Engineer: The target is GldH from Arcticibacter: MQGCEENAVVDVNTSMDNGSWGYDKKINVPVQITDASKLYNLYFNLRHTSNYQYSNIFVLIHQKAKGLKTITERKEFKLAYPDGEWLGSGTGNFYSYQLPFRKDYKFPSAGTYVFEIEQNMRDNPLKEIIDVGLRVEPVAAN

The starting minibinder is: MYEEERKELLALLEPVLKPGYEVKVEPWGRKDSEGKEWPLLQVTVTDPNGKKQLFRSETDPEGFEEAVEEVKEYQ

In silico complex, binder last:
């Protein structure tokens, strides 16, 4: 099994059809937590084209698990400096991000969690979005 | 909905814009996948190059103050 880093629990991305992220495309990422005594860092993965029209993006992130109340966060991520230069990694056509939205998070129990991510913009579909995903990794010891 | 709040927030935003910037205020609310509705005001600031930055404001005066400060800091 290959990921970007060997210690990540998940690091996955889902491609958008024709660079278009509609309200009907909700991204679901299952996450298996075997050690709930650890702390985790959670990241929103995003790749967009150089033609993306906004300097930021709003998403909703839902954390779901059997027997637990769903936790929902509305998150804003900055994608460009004020002068329009993209903050993401890339050259030419695409810019990539792993954007933290939870630091030092302790899951309430071991088990399967599903994170559902939906775009929260007025645009439907939101254009120029190549893929969307989630990274979850344990916090490194000191 | 929120037309008075929209007009009030717009009136607070227009004086703080730098030359060449434009602002639009629209009501925004949509049910999410859990059925929760998030009624807010959306502020779109367009810079002189046509790039857009979005801000969200609650519909009360404290929310307006926060949104105005965010727009000032963005510029």
């Amino acid at each position: 099994m290959q990921g970007c880093e060997e210690n990540a629990v998940v690091d996955v991305n889902t491609s958008m059809d024709n660079g278009s992220w509609g309200y009907d495309k909700k991204i679901n990422v299952p996450v298996q937590i075997t050690d709930a005594s650890k702390l985790y860092n959670l990241y929103f993965n995003l790749r967009h084209t150089s033609n993306y029209q906004y300097s930021n993006i709003f998403v909703l992130i839902h954390q779901k698990a059997k027997g637990l109340k769903t936790i929902t966060e509305r998150k804003e991520f900055k994608l460009a400096y004020p002068d329009g230069e993209w903050l993401g990694s890339g050259t030419g056509n695409f810019y990539s991000y792993q954007l933290p939205f939870r630091k030092d998070y302790k899951f309430p129990s071991a088990g399967t969690y599903v994170f559902e991510i939906e775009q929260n913009m007025r645009d439907n579909p939101l254009k120029e979005i190549i893929d969307v995903g989630l990274r979850v990794e344990p916090v490194a010891a000191n | 909905m929120y037309e008075e709040e929209r007009k009030e927030l717009l009136a607070l935003l227009e004086p703080v814009l730098k030359p060449g910037y434009e602002v639009k205020v629209e009501p925004w609310g949509r049910k999410d996948s859990e059925g929760k509705e998030w009624p807010l005001l959306q502020v779109t600031v367009t810079d002189p190059n046509g790039k857009k930055q979005l801000f969200r404001s609650e519909t009360d005066p404290e929310g307006f103050e926060e949104a105005v400060e965010e727009v000032k800091e963005y510029q």

Analyst: All structures and binding effects here are computed, not measured.

Engineer: If we make R30A and D32L, do we lose affinity?

Analyst: Yes, predicted affinity falls. In a binder loop, R30 rests on target Y23, forms a salt bridge with E118 and hydrogen-bonds to Q119's backbone. Binder D32 touches target L60 and H62. The variant has no reliable placement. Losing arginine's bonds may matter, but neither replacement is isolated.

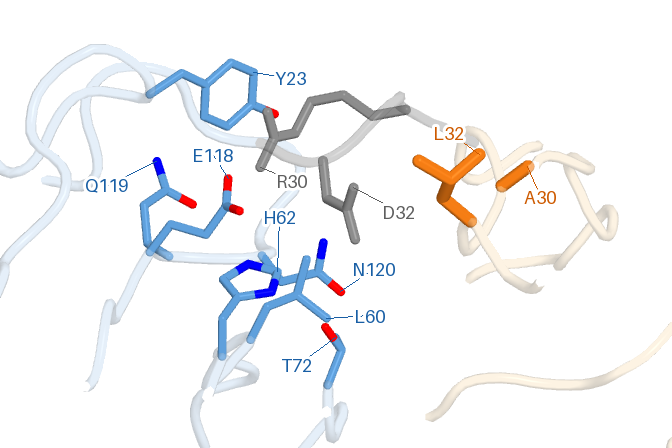
R30A and D32L overlaid on the earlier pose near target Y23, H62 and E118, with old side chains gray, new ones orange and target residues blue. Dashes in these pictures mark polar contacts in a single prediction; only those that persist from model to model count as bonds in the text.

Engineer: Does the binder bind better with R56F?

Analyst: No, it is predicted to bind worse. R56, on the binder's third strand, contacts target F58 and hydrogen-bonds to N120. Phenylalanine's ring cannot supply those bonds, a plausible cause, though its placement is uncertain.

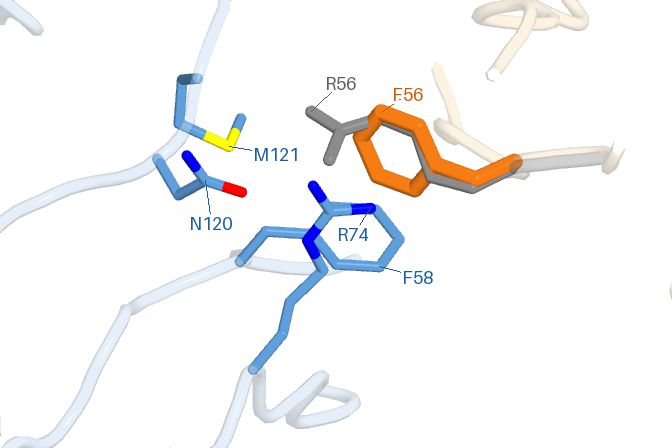
R56F overlaid on the earlier pose near target F58 and N120.

Engineer: After K51E, does it attach better than before?

Analyst: No, modelled attachment worsens. K51, on the same strand, lies against target Y54. Glutamate shortens the side chain and reverses its charge, but without a dependable pose the cause stays open.

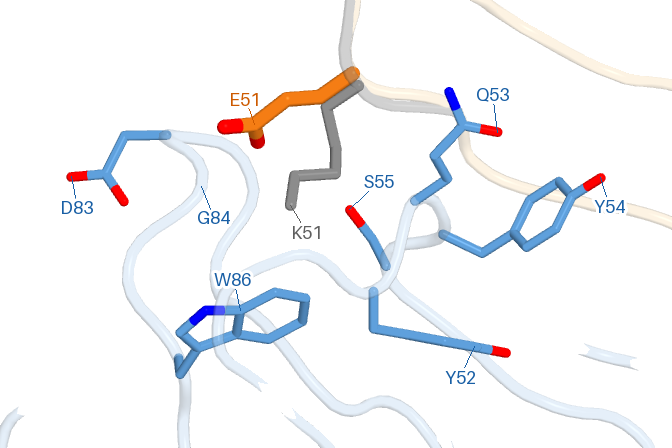
K51E overlaid on the earlier pose near target Y54 and D83.

Engineer: Do S33L, L40F, Q53N and Y74H sacrifice binding strength?

Analyst: Yes, predicted strength drops. Binder loop residue S33 hydrogen-bonds to target H62, E116 and E118, a polar site that probably disfavors leucine. However, the binder's L40 touches target R74, its Q53 touches N56, and its helical Y74 grazes S55 and P82. The new contacts are unresolved, so any replacement could contribute.

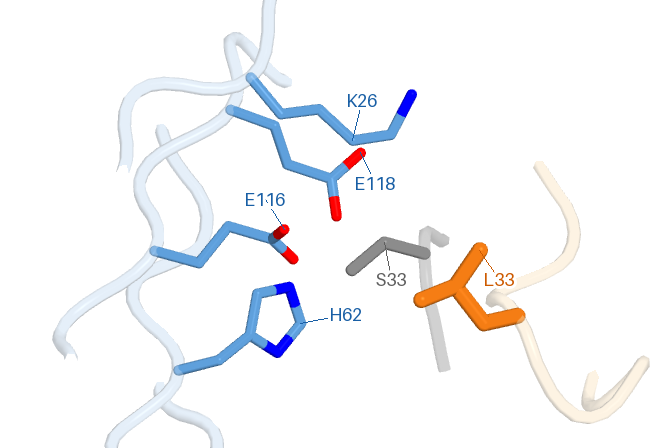
S33L overlaid on the earlier pose near target H62, E116 and E118.

Engineer: Do Q53E and Y74Q weaken or strengthen binding?

Analyst: They weaken predicted binding. One adds charge beside target N56, and the other removes a ring near target P82. No clear pose emerges to show which matters.

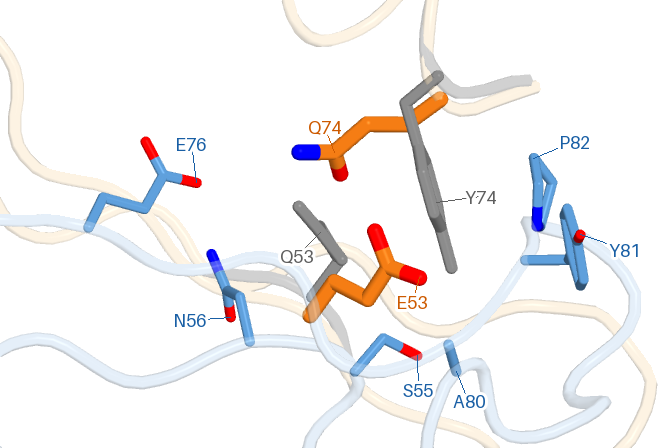
Q53E and Y74Q overlaid on the earlier pose near target N56 and P82.

Engineer: After P27V, K51R, L54I and R56K, does it bind more or less avidly?

Analyst: Less avidly, the predictions suggest. Binder P27 bonds through its backbone to target R122, and binder L54 nestles against target Y54, F58 and M121. With the contacts of binder K51 and R56 also at stake and the new arrangement uncertain, no single replacement takes the blame.

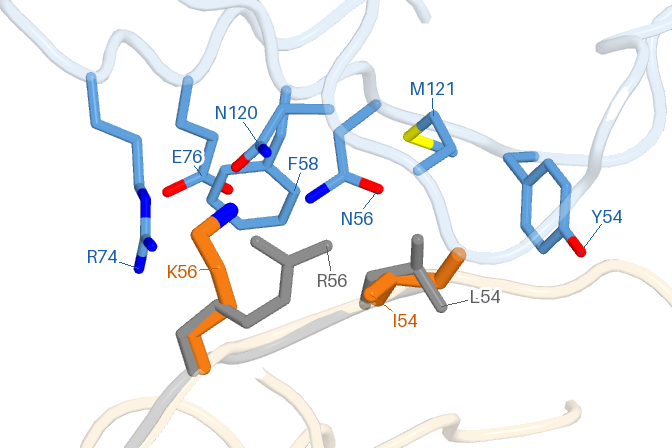
R56K and L54I overlaid on the earlier pose near target F58, N120 and M121.

Engineer: If we make K51R alone, do we lose affinity?

Analyst: No, predicted affinity rises greatly, and this becomes the current lead. Arginine keeps the contact with target Y54, reaches W86 and hydrogen-bonds to G84's backbone. Its flat, bond-donating tip seems to suit aromatic rings beside a backbone carbonyl. Binder D32 also loses a close approach to the similarly charged target E118.

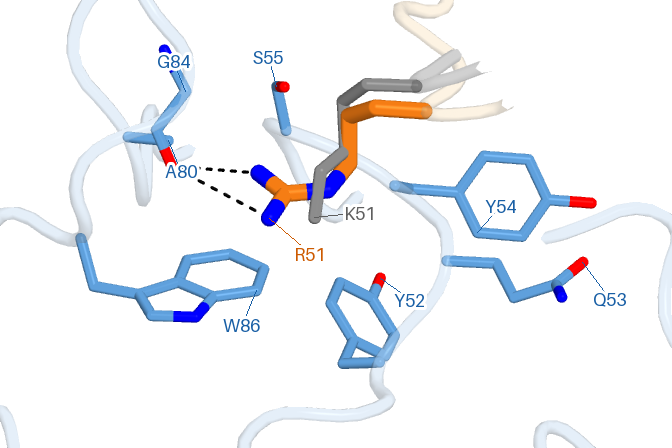
K51R near target Y54, G84 and W86.

Engineer: Does the current lead bind better with K31W?

Analyst: No, predicted binding is far worse. Binder loop residue K31 has no stable target contact, and the variant cannot be placed reliably, so contacts don't explain the loss.

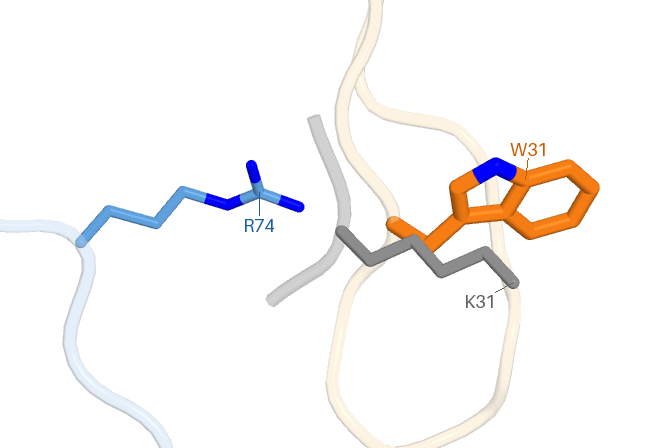
K31W overlaid on the earlier pose near target R74.

Engineer: After G50V and L54G, does it attach better?

Analyst: No, modelled attachment is much poorer, with no settled pose. Binder G50 only brushes target Q53, whereas L54G removes the hydrophobic side chain meeting target Y54, F58 and M121. That could be costly, though valine may also disturb the strand.

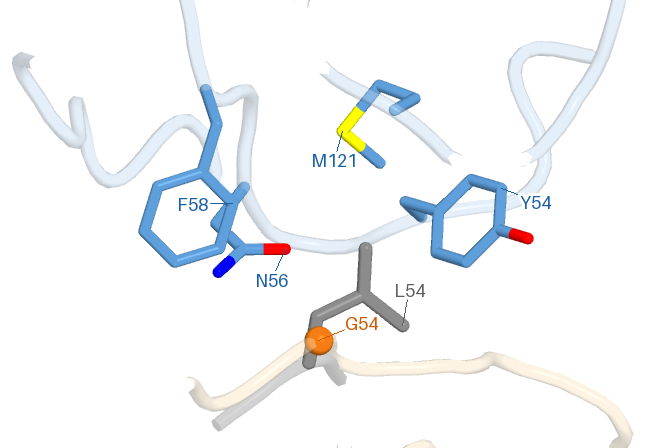
L54G near target Y54, F58 and M121.

Engineer: Do W28K, R51K, K52D and Y74D sacrifice binding strength?

Analyst: Yes, predicted strength falls steeply. The binder gives up W28's ring against target N120, M121 and R122, and reverses the helpful K51R. Acids also replace its K52, which pairs backbones with target Q53 and S55, and its peripheral Y74. The resulting pose is uncertain, and these effects cannot be separated.

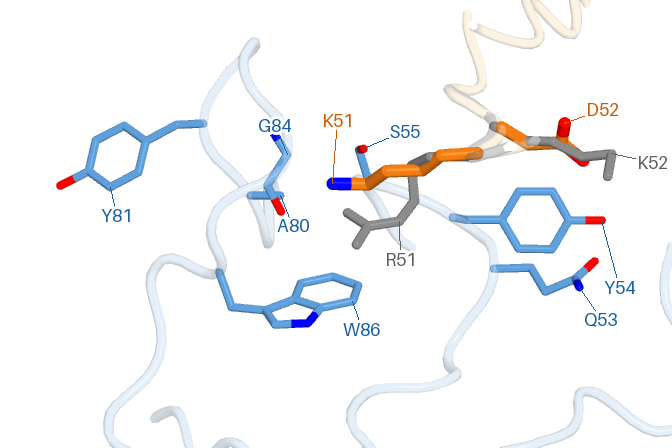
R51K and K52D overlaid on the earlier pose near target Y54, S55 and W86.

Engineer: Do W28F, W38I, D47L and Y74F weaken or strengthen binding?

Analyst: They strengthen predicted binding, and all four join the current lead. On the binder's first strand, F28 shows a backbone hydrogen bond to target R122 in place of tryptophan's packing. Binder position 38 has no persistent contact before or after. Binder L47 and F74 skim target P82, while R51 gains contact with target S55 and G84. No replacement can be credited individually.

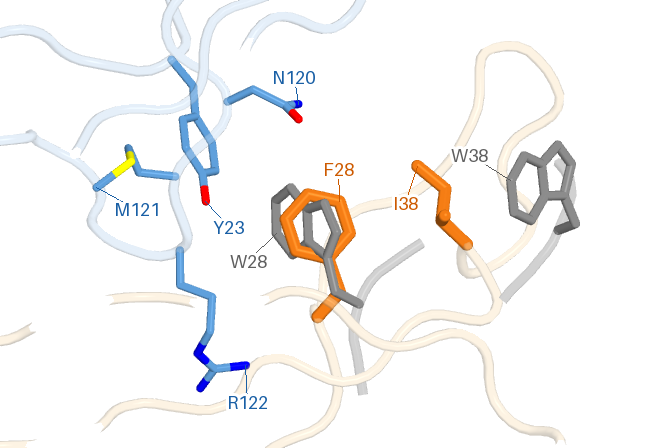
W28F and W38I with target N120, M121 and R122.

Engineer: After E26K, L40I, N49Q and F74P, is binding more or less avid?

Analyst: Far less avid, by prediction, with no trustworthy pose. E26K turns a salt bridge with target R122 into possible repulsion. Binder L40, N49 and F74 make only glancing contacts, but proline could also disrupt the second helix.

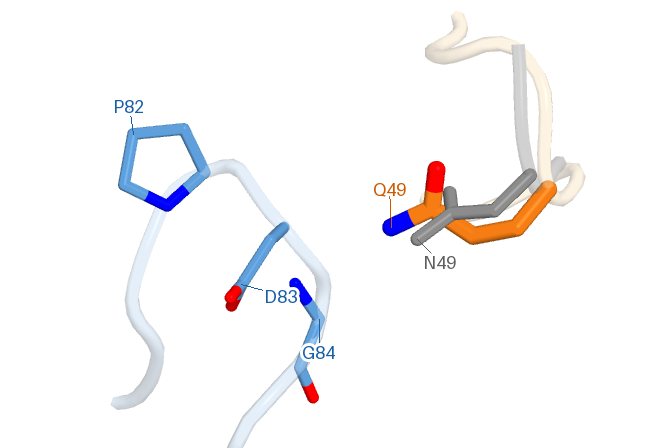
N49Q near target P82, D83 and G84.

Engineer: If we make E4A and P39A, do we lose affinity?

Analyst: No, we gain predicted affinity, and both enter the current lead. Neither the binder's helical position 4 nor its loop position 39 holds a target contact, before or after. Binder F28 trades its backbone bond for packing against target N120, M121 and R122, while R51 leaves target S55. The benefit is presumably indirect.

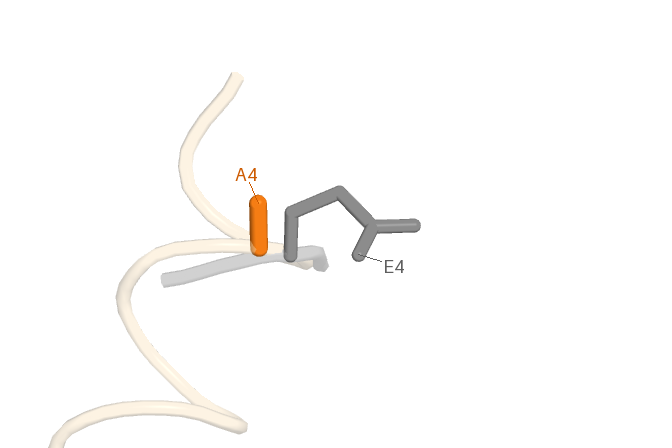
E4A, with no target residue close enough to draw.

Engineer: Does it bind better with R51Y?

Analyst: No, predicted binding is much worse. Tyrosine touches target D83 and G84 but loses arginine's contacts with target Q53, Y54 and W86, and its hydrogen bond to G84. Binder K52 also loses its backbone bond to target Q53. New bonds elsewhere apparently cannot compensate.

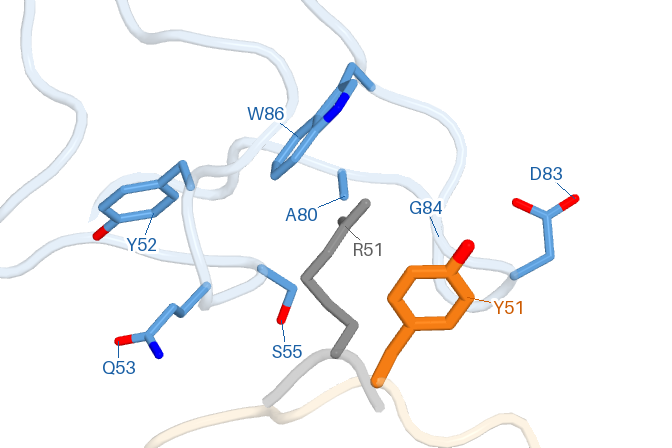
R51Y near target D83, G84 and W86.

Engineer: After S33E, does it attach better?

Analyst: No, modelled attachment is far weaker. Serine's bonds to target H62, E116 and E118 give way to a salt bridge with K69, and binder R30 loses target Y23 and E118. A longer, acidic side chain probably cannot fit beside those glutamates, displacing the loop.

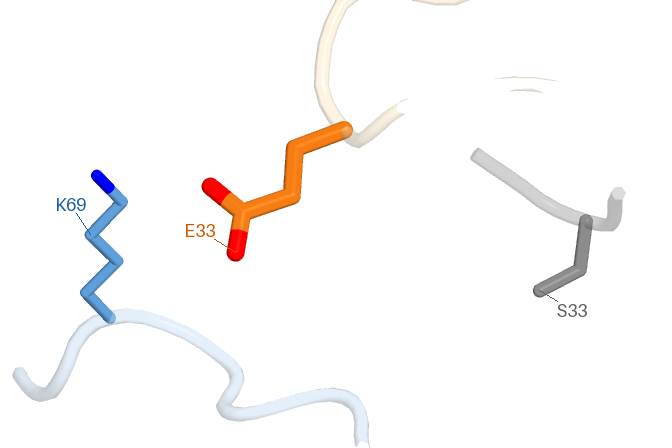
S33E near target K69, with the old binder overlaid on the new pose.

Engineer: Do K52T and F74W sacrifice binding strength?

Analyst: Yes, computed strength declines. Binder T52 keeps the backbone bond to target S55 but loses the one to Q53, and binder R51 slips off target Q53 and Y54. Binder W74 also meets target P82 more lightly than phenylalanine does. Either replacement could be responsible.

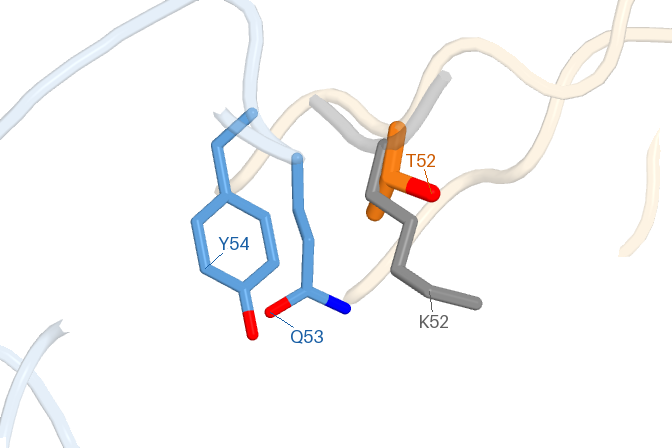
K52T near target Q53 and Y54.

Engineer: Does F28Y weaken or strengthen binding?

Analyst: It sharply weakens predicted binding. Tyrosine hydrogen-bonds to target N120 and still touches R122, but loses packing against N120 and M121. Binder D32 and E34 also lose target H62 and T70, respectively. Accommodating the hydroxyl may shift both ring and loop.

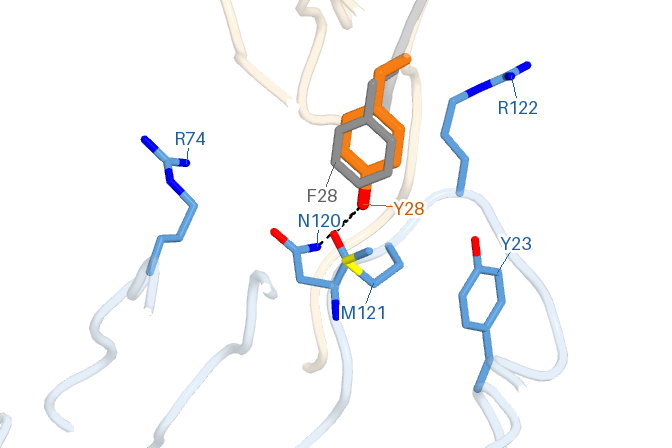
F28Y near target N120, M121 and R122.

Engineer: Which design is best overall?

Analyst: The current lead, predicted to bind far better than the start, carries E4A, W28F, W38I, P39A, D47L, K51R and Y74F: MYEAERKELLALLEPVLKPGYEVKVEPFGRKDSEGKEIALLQVTVTLPNGRKQLFRSETDPEGFEEAVEEVKEFQ

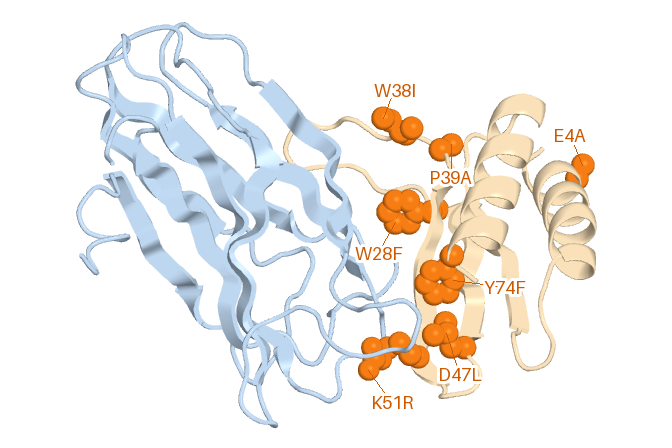
The final complex, with the target pale blue, the binder pale orange and side chains that differ from the start as orange spheres.

Engineer: What does this target want from a binder?

Analyst: The predictions most clearly favor arginine at binder position 51, reaching target Y54, W86 and G84's backbone. Along that strand, they favor keeping K52's backbone pairing, hydrophobic L54, and R56's hydrogen bonding to target N120. They also favor an aromatic ring without a hydroxyl at binder position 28, and small, polar serine at 33. Acidic E26 and basic R30 complement target R122 and E118, though the evidence for them, as for K52 and L54, comes from combined replacements.

They disfavor glutamate or tyrosine at 51, glutamate at 33, tyrosine at 28, phenylalanine at 56 and tryptophan at 31. Here, a new hydrogen bond or salt bridge appears to be a poor trade when it displaces established contacts.